Target, ribosome-binding factor A from the Parcubacteria group: MKERRRERLASFIREELPDFFKQEFDVLVNVLISILHIEITESGARTDVFVSVFPDDHKEQVAKALKMRENKAAHFLRSRLRSKYAPAVRFHVR

Starting antibody Fv: VH: QVQLVQSGAEVKKPGASVKVSCKASGYTFTDYNFVWVRQAPGQGLEWMGDLKVDPRKTFYSENFKGRVTMTRDTSTSTVYMELSSLRSEDTAVYYCARKLRTSTRVPHWGQGTLVTVSS VL: DIQMTQSPSSLSASVGDRVTITCQASQDILTFLSWYQQKPGKAPKLLIYYADSLEDGVPSRFSGSGSGQDYTLTISSLQPEDFATYYCLQSAKRPWTFGQGTKLEIK

Backbone model:
């Protein structure tokens, strides 16, 4: 995948993925999940999403909840792209 | 090994206060936060609140708001729970417990402190 | 506040039996659930955290499952030392709330 196309995909994901966090984690009052950066593999097959969690009390459990939702996140992004393409999503909590 | 050693049993009259200590052994005291849980005789477990050590911040159950104060002394690696205006229904075993700052998993518990409130 | 409803409140079983205990949360708790064992006169002991993660040093006969509002603790082959009261705890939202407990008795 060309670098410019990866950059546009990363920008799209950065804009759309916060809606997914809001949808999935609204029960966690006063917890913020923020995207630090996004890395897409050269093939475009995998998207690594690096996030922070504030306050840090829930960090370990949010990391687990995000990992359980990696496939759901990929489906969410595919529906927003209106595409047959669905990159694998991997979350990393820092 | 992590140890949480609590102060000994206390007998109090209604209207008094009690201050339970919980001394943590191990290394970095500030990597951990503390939880207080009580259990009345024959009853279940009740969350009283938690204390973030650094920076210091407390969260109290509304059932105890205004009567409970949680403090720490970093120089002695000790946390305290003080319950004021004691009533007979405050008779319980009071537990301190420890968790990592980044977690709500609570693997380490003190031995418990029996507080008896009687006329 | 999130209410935790634990079932059954008491249970009798024989050594070797498979035992299940359930907790239902009043709202989605996102696997922010732990299971504790408590023996008389002792502090609670953590068995399972984050719904299905086994705490170090806990026998593999203990397992947890569930998501959303419904969670289960399973003991695959009951041992005499498993006689205790079991509690679930939700930690998704303050105030943290325990289930009312399940007293497990050996027949």
């Amino acid at each position: 995948m060309k670098e410019r196309r990866r950059e546009r995909l990363a920008s799209f994901i950065r804009e759309e993925l916060p809606d997914f966090f809001k949808q999935e984690f609204d029960v966690l009052v006063n917890v913020l999940i923020s995207i630090l950066h996004i890395e897409i593999t050269e093939s475009g097959a995998r998207t690594d999403v690096f996030v922070s969690v504030f306050p840090d009390d829930h960090k370990e459990q949010v990391a687990k909840a995000l990992k359980m939702r990696e496939n759901k996140a990929a489906h969410f992004l595919r529906s927003r792209l209106r595409s047959k393409y669905a990159p694998a999503v991997r979350f990393h909590v820092r | 090994q992590v140890q949480l050693v609590q102060s000994g049993a206390e007998v109090k009259k209604p209207g008094a206060s009690v201050k339970v200590s919980c001394k943590a052994s191990g290394y970095t005291f500030t990597d951990y936060n503390f939880v207080w849980v009580r259990q009345a005789p024959g009853q279940g477990l009740e969350w009283m609140g938690d204390l973030k050590v650094d920076p210091r911040k407390t969260f109290y159950s509304e059932n105890f708001k205004g009567r409970v104060t949680m403090t720490r002394d970093t120089s002695t690696s000790t946390v305290y729970m003080e319950l004021s205006s004691l009533r007979s229904e405050d008779t319980a075993v009071y537990y301190c417990a420890r968790k990592l700052r980044t977690s709500t998993r609570v693997p380490h518990w003190g031995q418990g402190t029996l507080v008896t409130v009687s006329s | 506040d999130i209410q935790m409803t634990q079932s059954p409140s008491s249970l009798s079983a024989s050594v070797g039996d498979r035992v299940t205990i359930t907790c239902q949360a009043s709202q989605d708790i996102l696997t922010f659930l732990s299971w504790y064992q408590q023996k008389p006169g002792k502090a609670p002991k953590l068995l399972i955290y984050y719904a299905d993660s086994l705490e170090d040093g806990v026998p593999s006969r203990f397992s947890g499952s569930g998501s959303g509002q419904d969670y289960t603790l399973t003991i695959s082959s009951l041992q005499p030392e498993d006689f205790a009261t079991y509690y679930c705890l939700q930690s998704a939202k303050r105030p943290w709330t325990f289930g009312q407990g399940t007293k497990l008795e050996i027949k």

The site considered here combined two parts of the target. One ran through Glu24, Phe25 and Val27 to Val29, mostly loop and largely hydrophobic. The other was the polar loop from Pro55 to His58 and the helix after it, from Lys59 to Arg69. All structures and binding outcomes below were predicted, and none was measured.

Binder residues carry H: or L: for the heavy or light chain, numbered sequentially along each chain, and target residues have no prefix. Each trial was made on, and compared with, the best design so far, called the incumbent.

## Trial 1: L:Thr31

L:Thr31→Tyr, in CDR-L1, lowered computed binding. The swap replaced a small, branched side chain with a large aromatic one. Neither the starting design nor this variant could be placed reliably on the target, so no contact explained the drop.

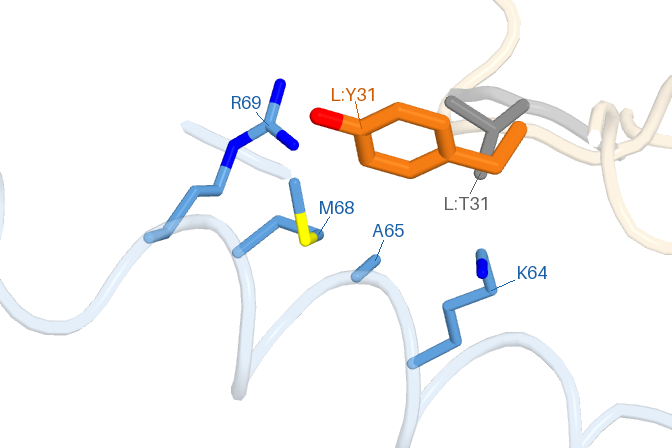
L:Thr31→Tyr with target Lys64, Ala65, Met68 and Arg69, showing the old side chain in gray, the new in orange and the target in blue. Only one of the repeated predictions is pictured each time, with dashes for its possible hydrogen bonds; the text counts only contacts that most of the models share.

## Trial 2: L:Ser53

With L:Ser53→Tyr in CDR-L2, the design ranked worse. Tyrosine kept a hydroxyl but held it much farther from the backbone, and the binding position remained uncertain.

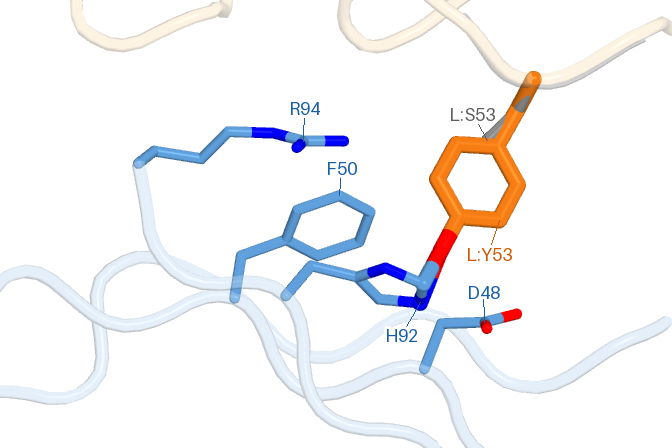
L:Ser53→Tyr with target Asp48, Phe50, His92 and Arg94, the old binder overlaid on the new pose.

## Trial 3: L:Arg94

L:Arg94→Lys, in CDR-L3, was inferior by the score. The positive charge survived, although lysine offers fewer hydrogen-bond donors than arginine. Without a dependable pose, the cause stayed open.

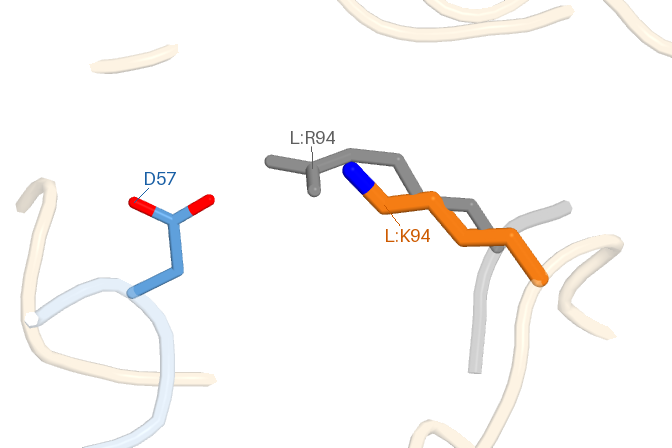
L:Arg94→Lys beside target Asp57.

## Trial 4: L:Asp28, L:Tyr50 and L:Ala92

L:Asp28→Tyr, L:Tyr50→Asn and L:Ala92→Leu together gave what was expected to be a weaker binder. They added bulk to CDR-L1 and CDR-L3 and removed a ring from CDR-L2. No settled complex emerged, and the loss could not be assigned to one swap.

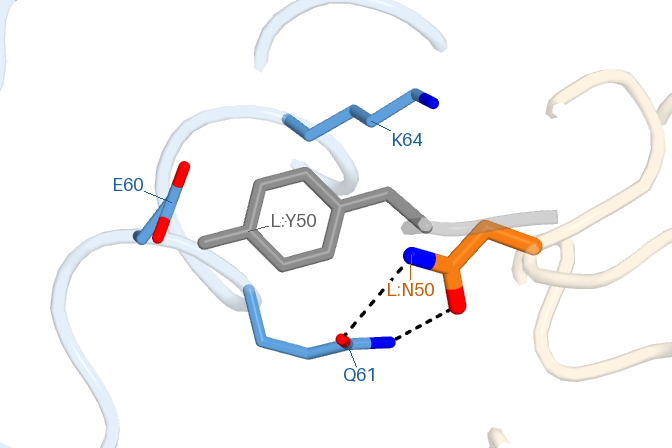
L:Tyr50→Asn with target Glu60, Gln61 and Lys64.

## Trial 5: L:Phe32, L:Asp52 and L:Ser91

When L:Phe32→Leu, L:Asp52→Asn and L:Ser91→Gln were combined, computed binding went down. CDR-L1 lost an aromatic ring, CDR-L2 lost a negative charge and CDR-L3 gained a longer polar side chain. The pose was again too uncertain to interpret.

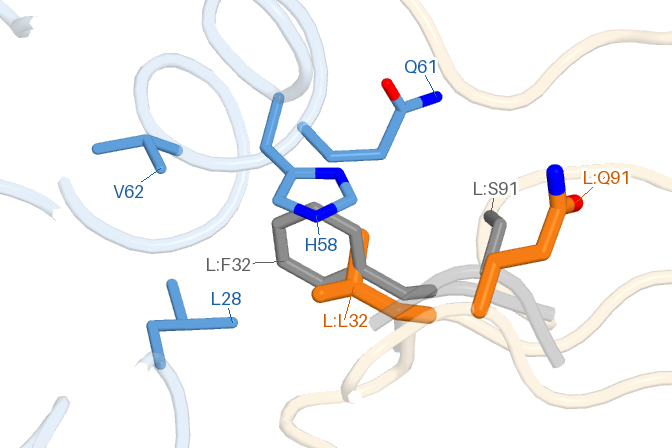
L:Phe32→Leu and L:Ser91→Gln with target Leu28, His58, Gln61 and Val62.

## Trial 6: H:Arg101, L:Ser91 and L:Arg94

The set of H:Arg101→Ile, L:Ser91→Gly and L:Arg94→Gly ranked worse. It took a positive charge from each CDR3, and the glycines may have loosened CDR-L3, but there were no trustworthy contacts to support either as the cause.

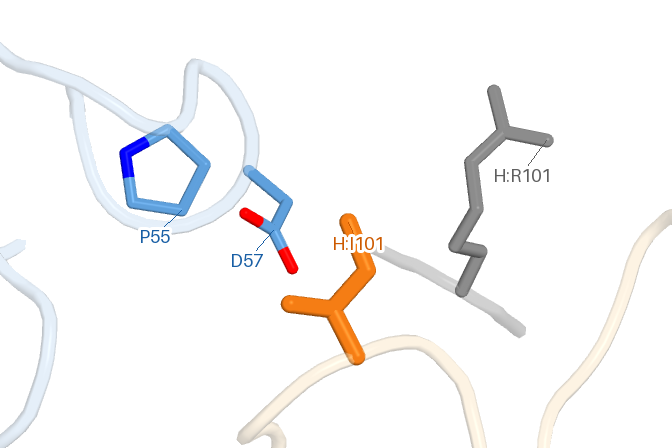
H:Arg101→Ile with target Pro55 and Asp57, the old binder overlaid on the new pose.

## Trial 7: H:Arg101, H:Ser103 and L:Tyr50

H:Arg101→Gln, H:Ser103→Gly and L:Tyr50→Met produced a design that was inferior by the score. CDR-H3 gave up a charge and a hydroxyl, while a flexible, nonpolar side chain replaced the CDR-L2 ring. The antibody still lacked a clear placement.

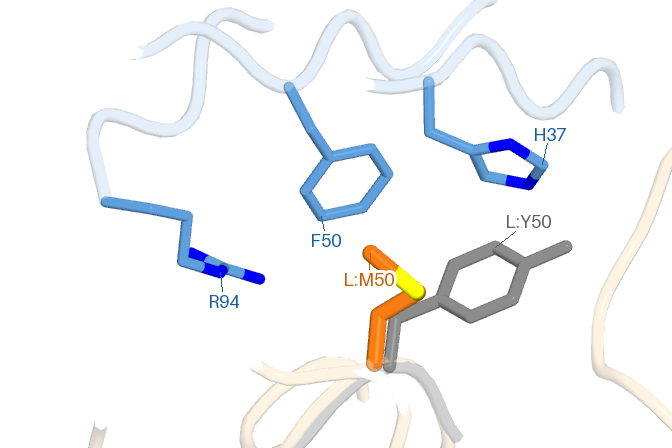
L:Tyr50→Met with target His37, Phe50 and Arg94, the old binder overlaid on the new pose.

## Trial 8: H:Thr104

After H:Thr104→Leu in CDR-H3, computed binding fell. Leucine added hydrophobic bulk at the cost of side-chain hydrogen bonding, but the models could not show which mattered. The starting design remained the incumbent.

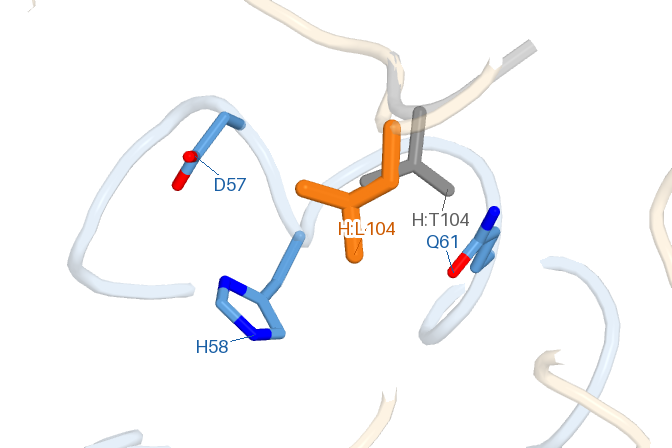
H:Thr104→Leu with target Asp57, His58 and Gln61.

## Trial 9: L:Thr31, L:Tyr50 and L:Asp52

With L:Thr31→Val, L:Tyr50→Asn and L:Asp52→Asn, the modelled interface improved greatly. The previously unplaced antibody now took a defined position against the target helix. L:Val31 rested against Gln61, Lys64 and Met68. L:Asn50 hydrogen-bonded to Glu60 and Gln61, lay against Gln61 and Lys64, and made a backbone hydrogen bond with Lys64. L:Asn52 also hydrogen-bonded to Lys64.

The chemistry plausibly suited this face of the helix. Valine kept threonine's shape but offered only carbon to the methionine and its neighbours, while the short amides could both donate and accept hydrogen bonds. Credit belonged to the set, since each asparagine had already appeared in a losing combination. All three swaps were carried forward.

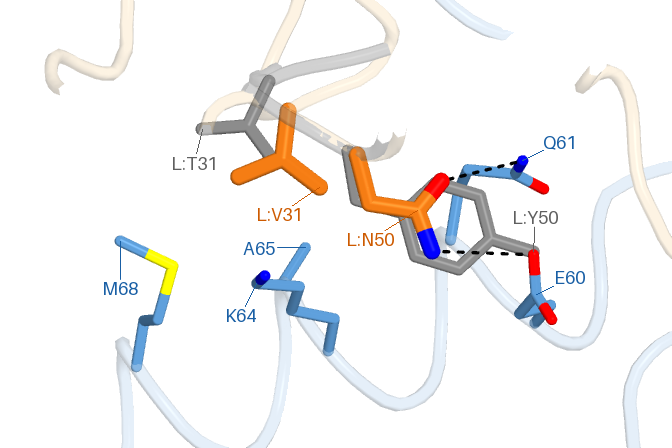
L:Tyr50→Asn and L:Thr31→Val with target Glu60, Gln61, Lys64, Ala65 and Met68.

## Trial 10: L:Ser91

L:Ser91→Arg, in CDR-L3, sent computed binding sharply down. The serine had only grazed His58, yet with arginine the defined pose was lost. A long, charged side chain may not have fitted so close to the interface.

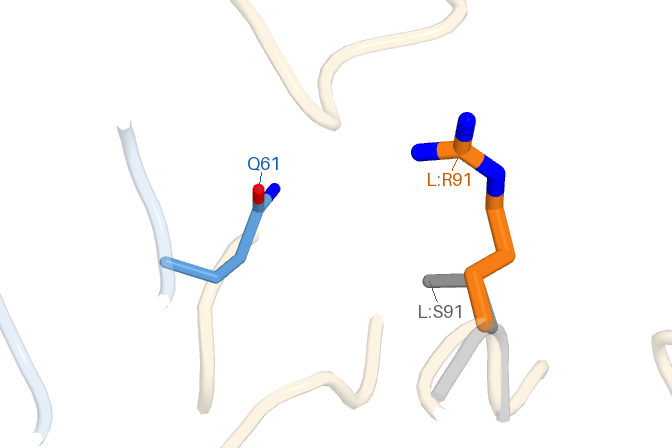
L:Ser91→Arg with target Gln61, the variant overlaid on the earlier design's pose.

## Trial 11: L:Tyr49

The framework swap L:Tyr49→Arg ranked worse. Tyrosine had made only marginal contact with Glu60, whereas arginine formed a salt bridge to it, and H:Arg105 gained one to the same residue. These contacts did not explain the decline. Crowded positive charges, or the loss of a ring supporting nearby loops, may have outweighed them.

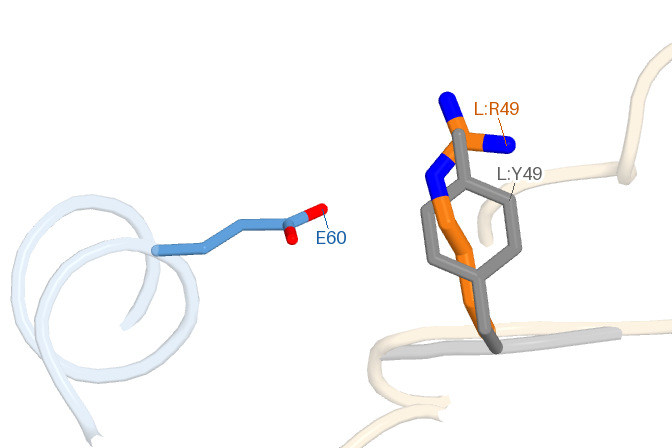
L:Tyr49→Arg beside target Glu60.

## Trial 12: L:Ser53

L:Ser53→Asp was expected to give a stronger binder. The serine's hydrogen bond to Lys64 became a salt bridge. The likely benefit was a negative charge on a side chain still short enough to meet the lysine, something the tyrosine of trial 2 had not offered. This variant became the incumbent.

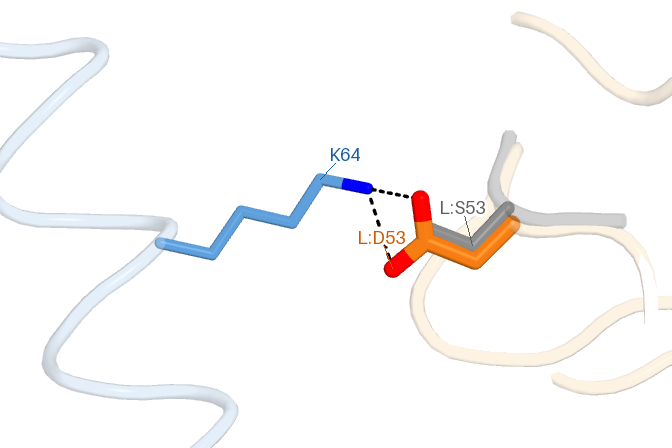
L:Ser53→Asp beside target Lys64.

## Trial 13: H:Ser103, L:Leu30 and L:Asn52

Under H:Ser103→Asn, L:Leu30→Lys and L:Asn52→Arg, the modelled interface deteriorated severely. In the incumbent, H:Ser103 had hydrogen-bonded to Glu60, Gln61 and the Asp57 backbone. L:Leu30 had nestled against Phe25, Val27 and Leu28, and L:Asn52 had hydrogen-bonded to Lys64.

The variant had no reliable placement. Each swap was a plausible liability: extra bulk in a close polar network, a charge on a hydrophobic patch, and a positive side chain next to a lysine. Their effects could not be separated.

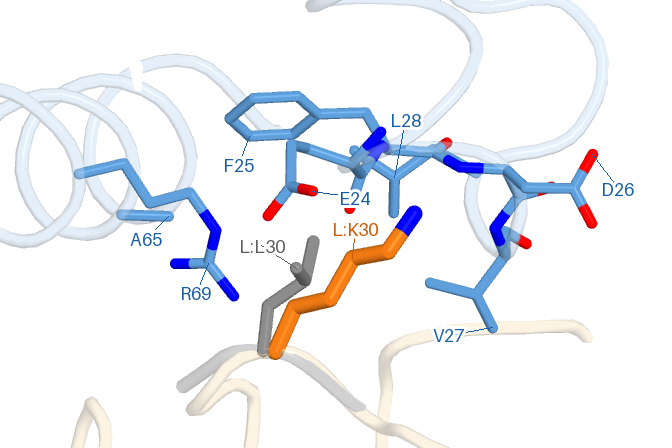
L:Leu30→Lys with target residues including Phe25, Val27, Leu28, Ala65 and Arg69, the variant overlaid on the earlier design's pose.

## Trial 14: L:Asn50

The reversion L:Asn50→Tyr was far inferior by the score. Tyrosine kept the packing against Gln61 and Lys64 and the backbone bond with Lys64, but hydrogen-bonded to Glu60 instead of Gln61. H:Ser103 lost its bonds to Glu60 and Gln61, and H:Thr104 came away from His58. New contacts from H:Thr102, L:Gln27 and L:Ala92 did not compensate.

The ring apparently disturbed the way CDR-H3 sat on the helix. This isolated one swap from trial 9 and showed that asparagine mattered in this background, although it had not rescued the combination in trial 4.

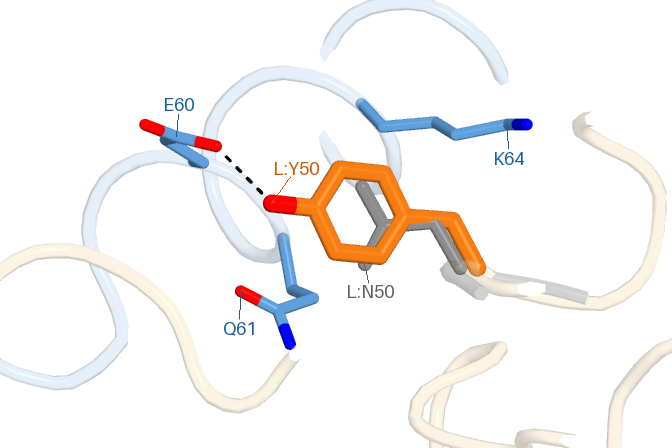
L:Asn50→Tyr with target Glu60, Gln61 and Lys64.

## Trial 15: L:Val31

Computed binding dropped steeply with L:Val31→Ser. Valine had fitted against Gln61, Lys64 and Met68, whereas serine just brushed Met68. H:Ser103 lost its backbone bond with Asp57 and H:Thr104 its contact with His58. A new salt bridge from H:Arg101 to Asp56 and contact between L:Gln27 and Val27 did not offset this.

Taken with the tyrosine in trial 1, the result suggested that this position needed a compact, nonpolar side chain large enough to fill the space.

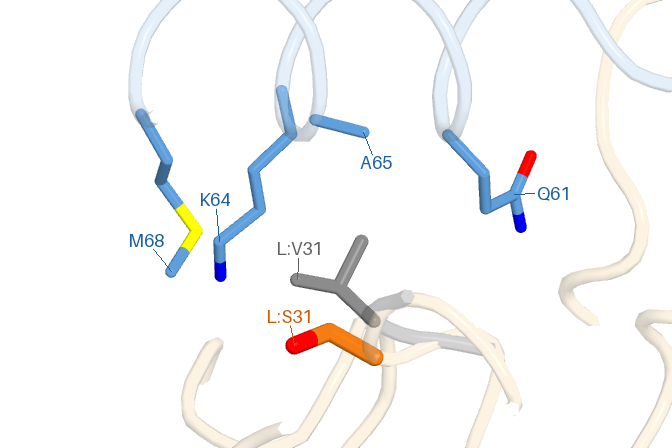
L:Val31→Ser with target Gln61, Lys64, Ala65 and Met68.

## Trial 16: H:Asp54

H:Asp54→Glu, in CDR-H2, ranked better. Aspartate had lain at the fringe of Pro55 and Asp56, while the longer glutamate made no consistent target contact. Elsewhere, L:Asn50 gained a hydrogen bond to Glu60. Moving a carboxylate away from Asp56 may have eased repulsion, but the contacts did not establish a cause. The swap was kept.

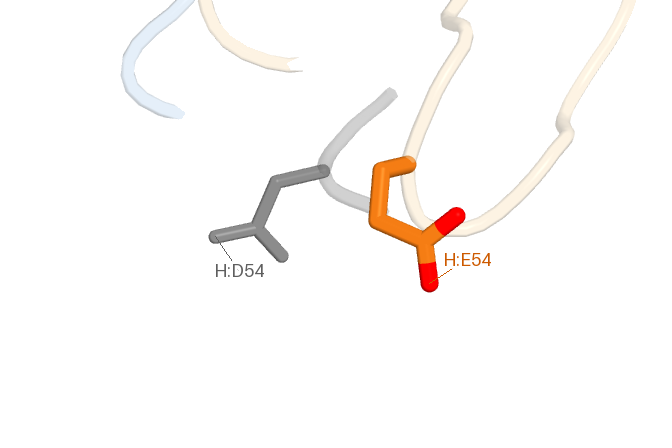
H:Asp54→Glu, the old binder overlaid on the new pose, with no target residue close enough to draw.

## Trial 17: L:Asp28

L:Asp28→Asn, in CDR-L1, left computed binding essentially unchanged. Aspartate had skimmed Val27 and Arg69, and asparagine kept only the light touch on Val27. The charge at this edge seemed to contribute little, and the incumbent stayed.

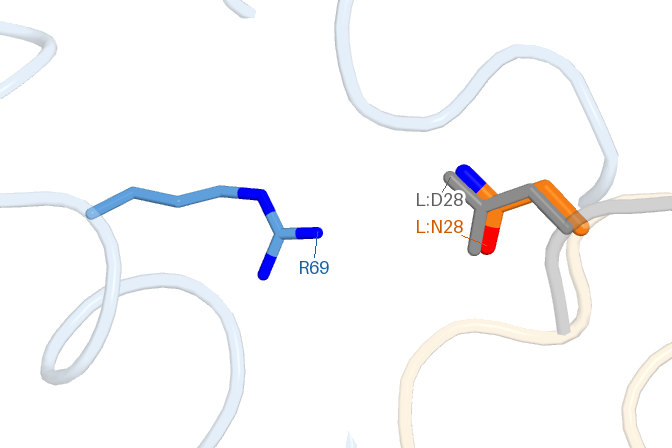
L:Asp28→Asn beside target Arg69.

## Trial 18: H:Ser103

With H:Ser103→Arg, the design was expected to be a much weaker binder. Arginine kept the backbone bond with Asp57 and the packing against Glu60. It exchanged the serine's hydrogen bonds to Glu60 and Gln61 for a salt bridge to Glu60, and L:Asp28 gained a bridge to Arg69.

However, H:Thr102 lost its contact with Lys59, H:Thr104 its backbone bond with Gln61, and L:Arg94 its bridge to Asp57. The long side chain probably disrupted the close fit of CDR-H3. Glycine and asparagine here had also been part of losing designs, though never alone.

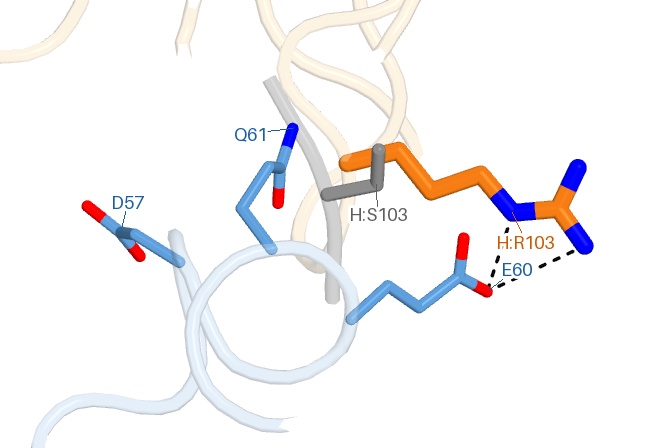
H:Ser103→Arg with target Asp57, Glu60 and Gln61.

## The final design

The best design overall came from trial 16 and carried L:Thr31→Val, L:Tyr50→Asn, L:Asp52→Asn, L:Ser53→Asp and H:Asp54→Glu. It ranked far better than the start, and its interface was predicted with confidence.

Final sequences: VH: QVQLVQSGAEVKKPGASVKVSCKASGYTFTDYNFVWVRQAPGQGLEWMGDLKVEPRKTFYSENFKGRVTMTRDTSTSTVYMELSSLRSEDTAVYYCARKLRTSTRVPHWGQGTLVTVSS VL: DIQMTQSPSSLSASVGDRVTITCQASQDILVFLSWYQQKPGKAPKLLIYNANDLEDGVPSRFSGSGSGQDYTLTISSLQPEDFATYYCLQSAKRPWTFGQGTKLEIK

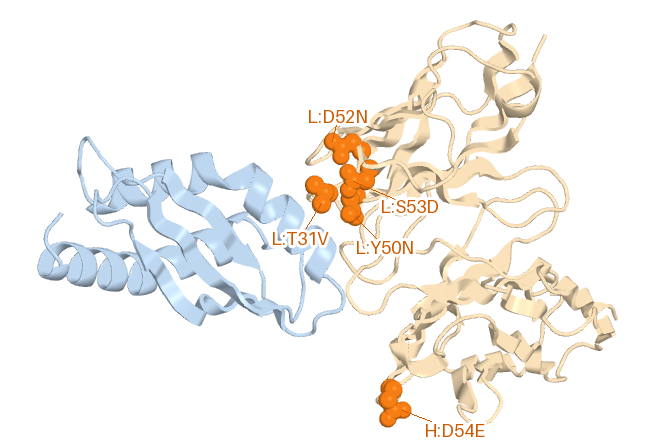
The final complex, with the target in pale blue, the binder in pale orange and the side chains that differ from the start as orange spheres.

## What the target favors

Along the helix, the predictions favored compact side chains with matching chemistry. L:Val31 supplied a nonpolar surface for Gln61, Lys64 and Met68, L:Asn50 an amide for Glu60 and Gln61, and L:Asp53 a negative charge for Lys64. These three had the clearest support from single swaps. L:Asn52 added a hydrogen bond to Lys64 but was never tested alone.

From Asp56 to Gln61, the models favored small hydroxyl residues at H:Thr102, H:Ser103 and H:Thr104, which let CDR-H3 approach closely enough for backbone hydrogen bonds. Around them, H:Lys52 and L:Arg94 paired with Asp57, and H:Arg105 with Glu60. The hydrophobic loop from Phe25 to Val29 was covered by L:Leu30, L:Phe32, L:Ala92 and L:Lys93, and appeared to call for nonpolar surface. At the margins, glutamate was preferred to aspartate at H:54, and L:28 tolerated losing its charge.

The predictions disfavored tyrosine at L:31, L:50 and L:53, serine at L:31, and arginine at L:49, L:91 and H:103. They also warned against judging a swap by its new salt bridges, since several variants gained them and still ranked worse. A charge pair helped computed binding when it came from a short side chain that left the surrounding fit intact.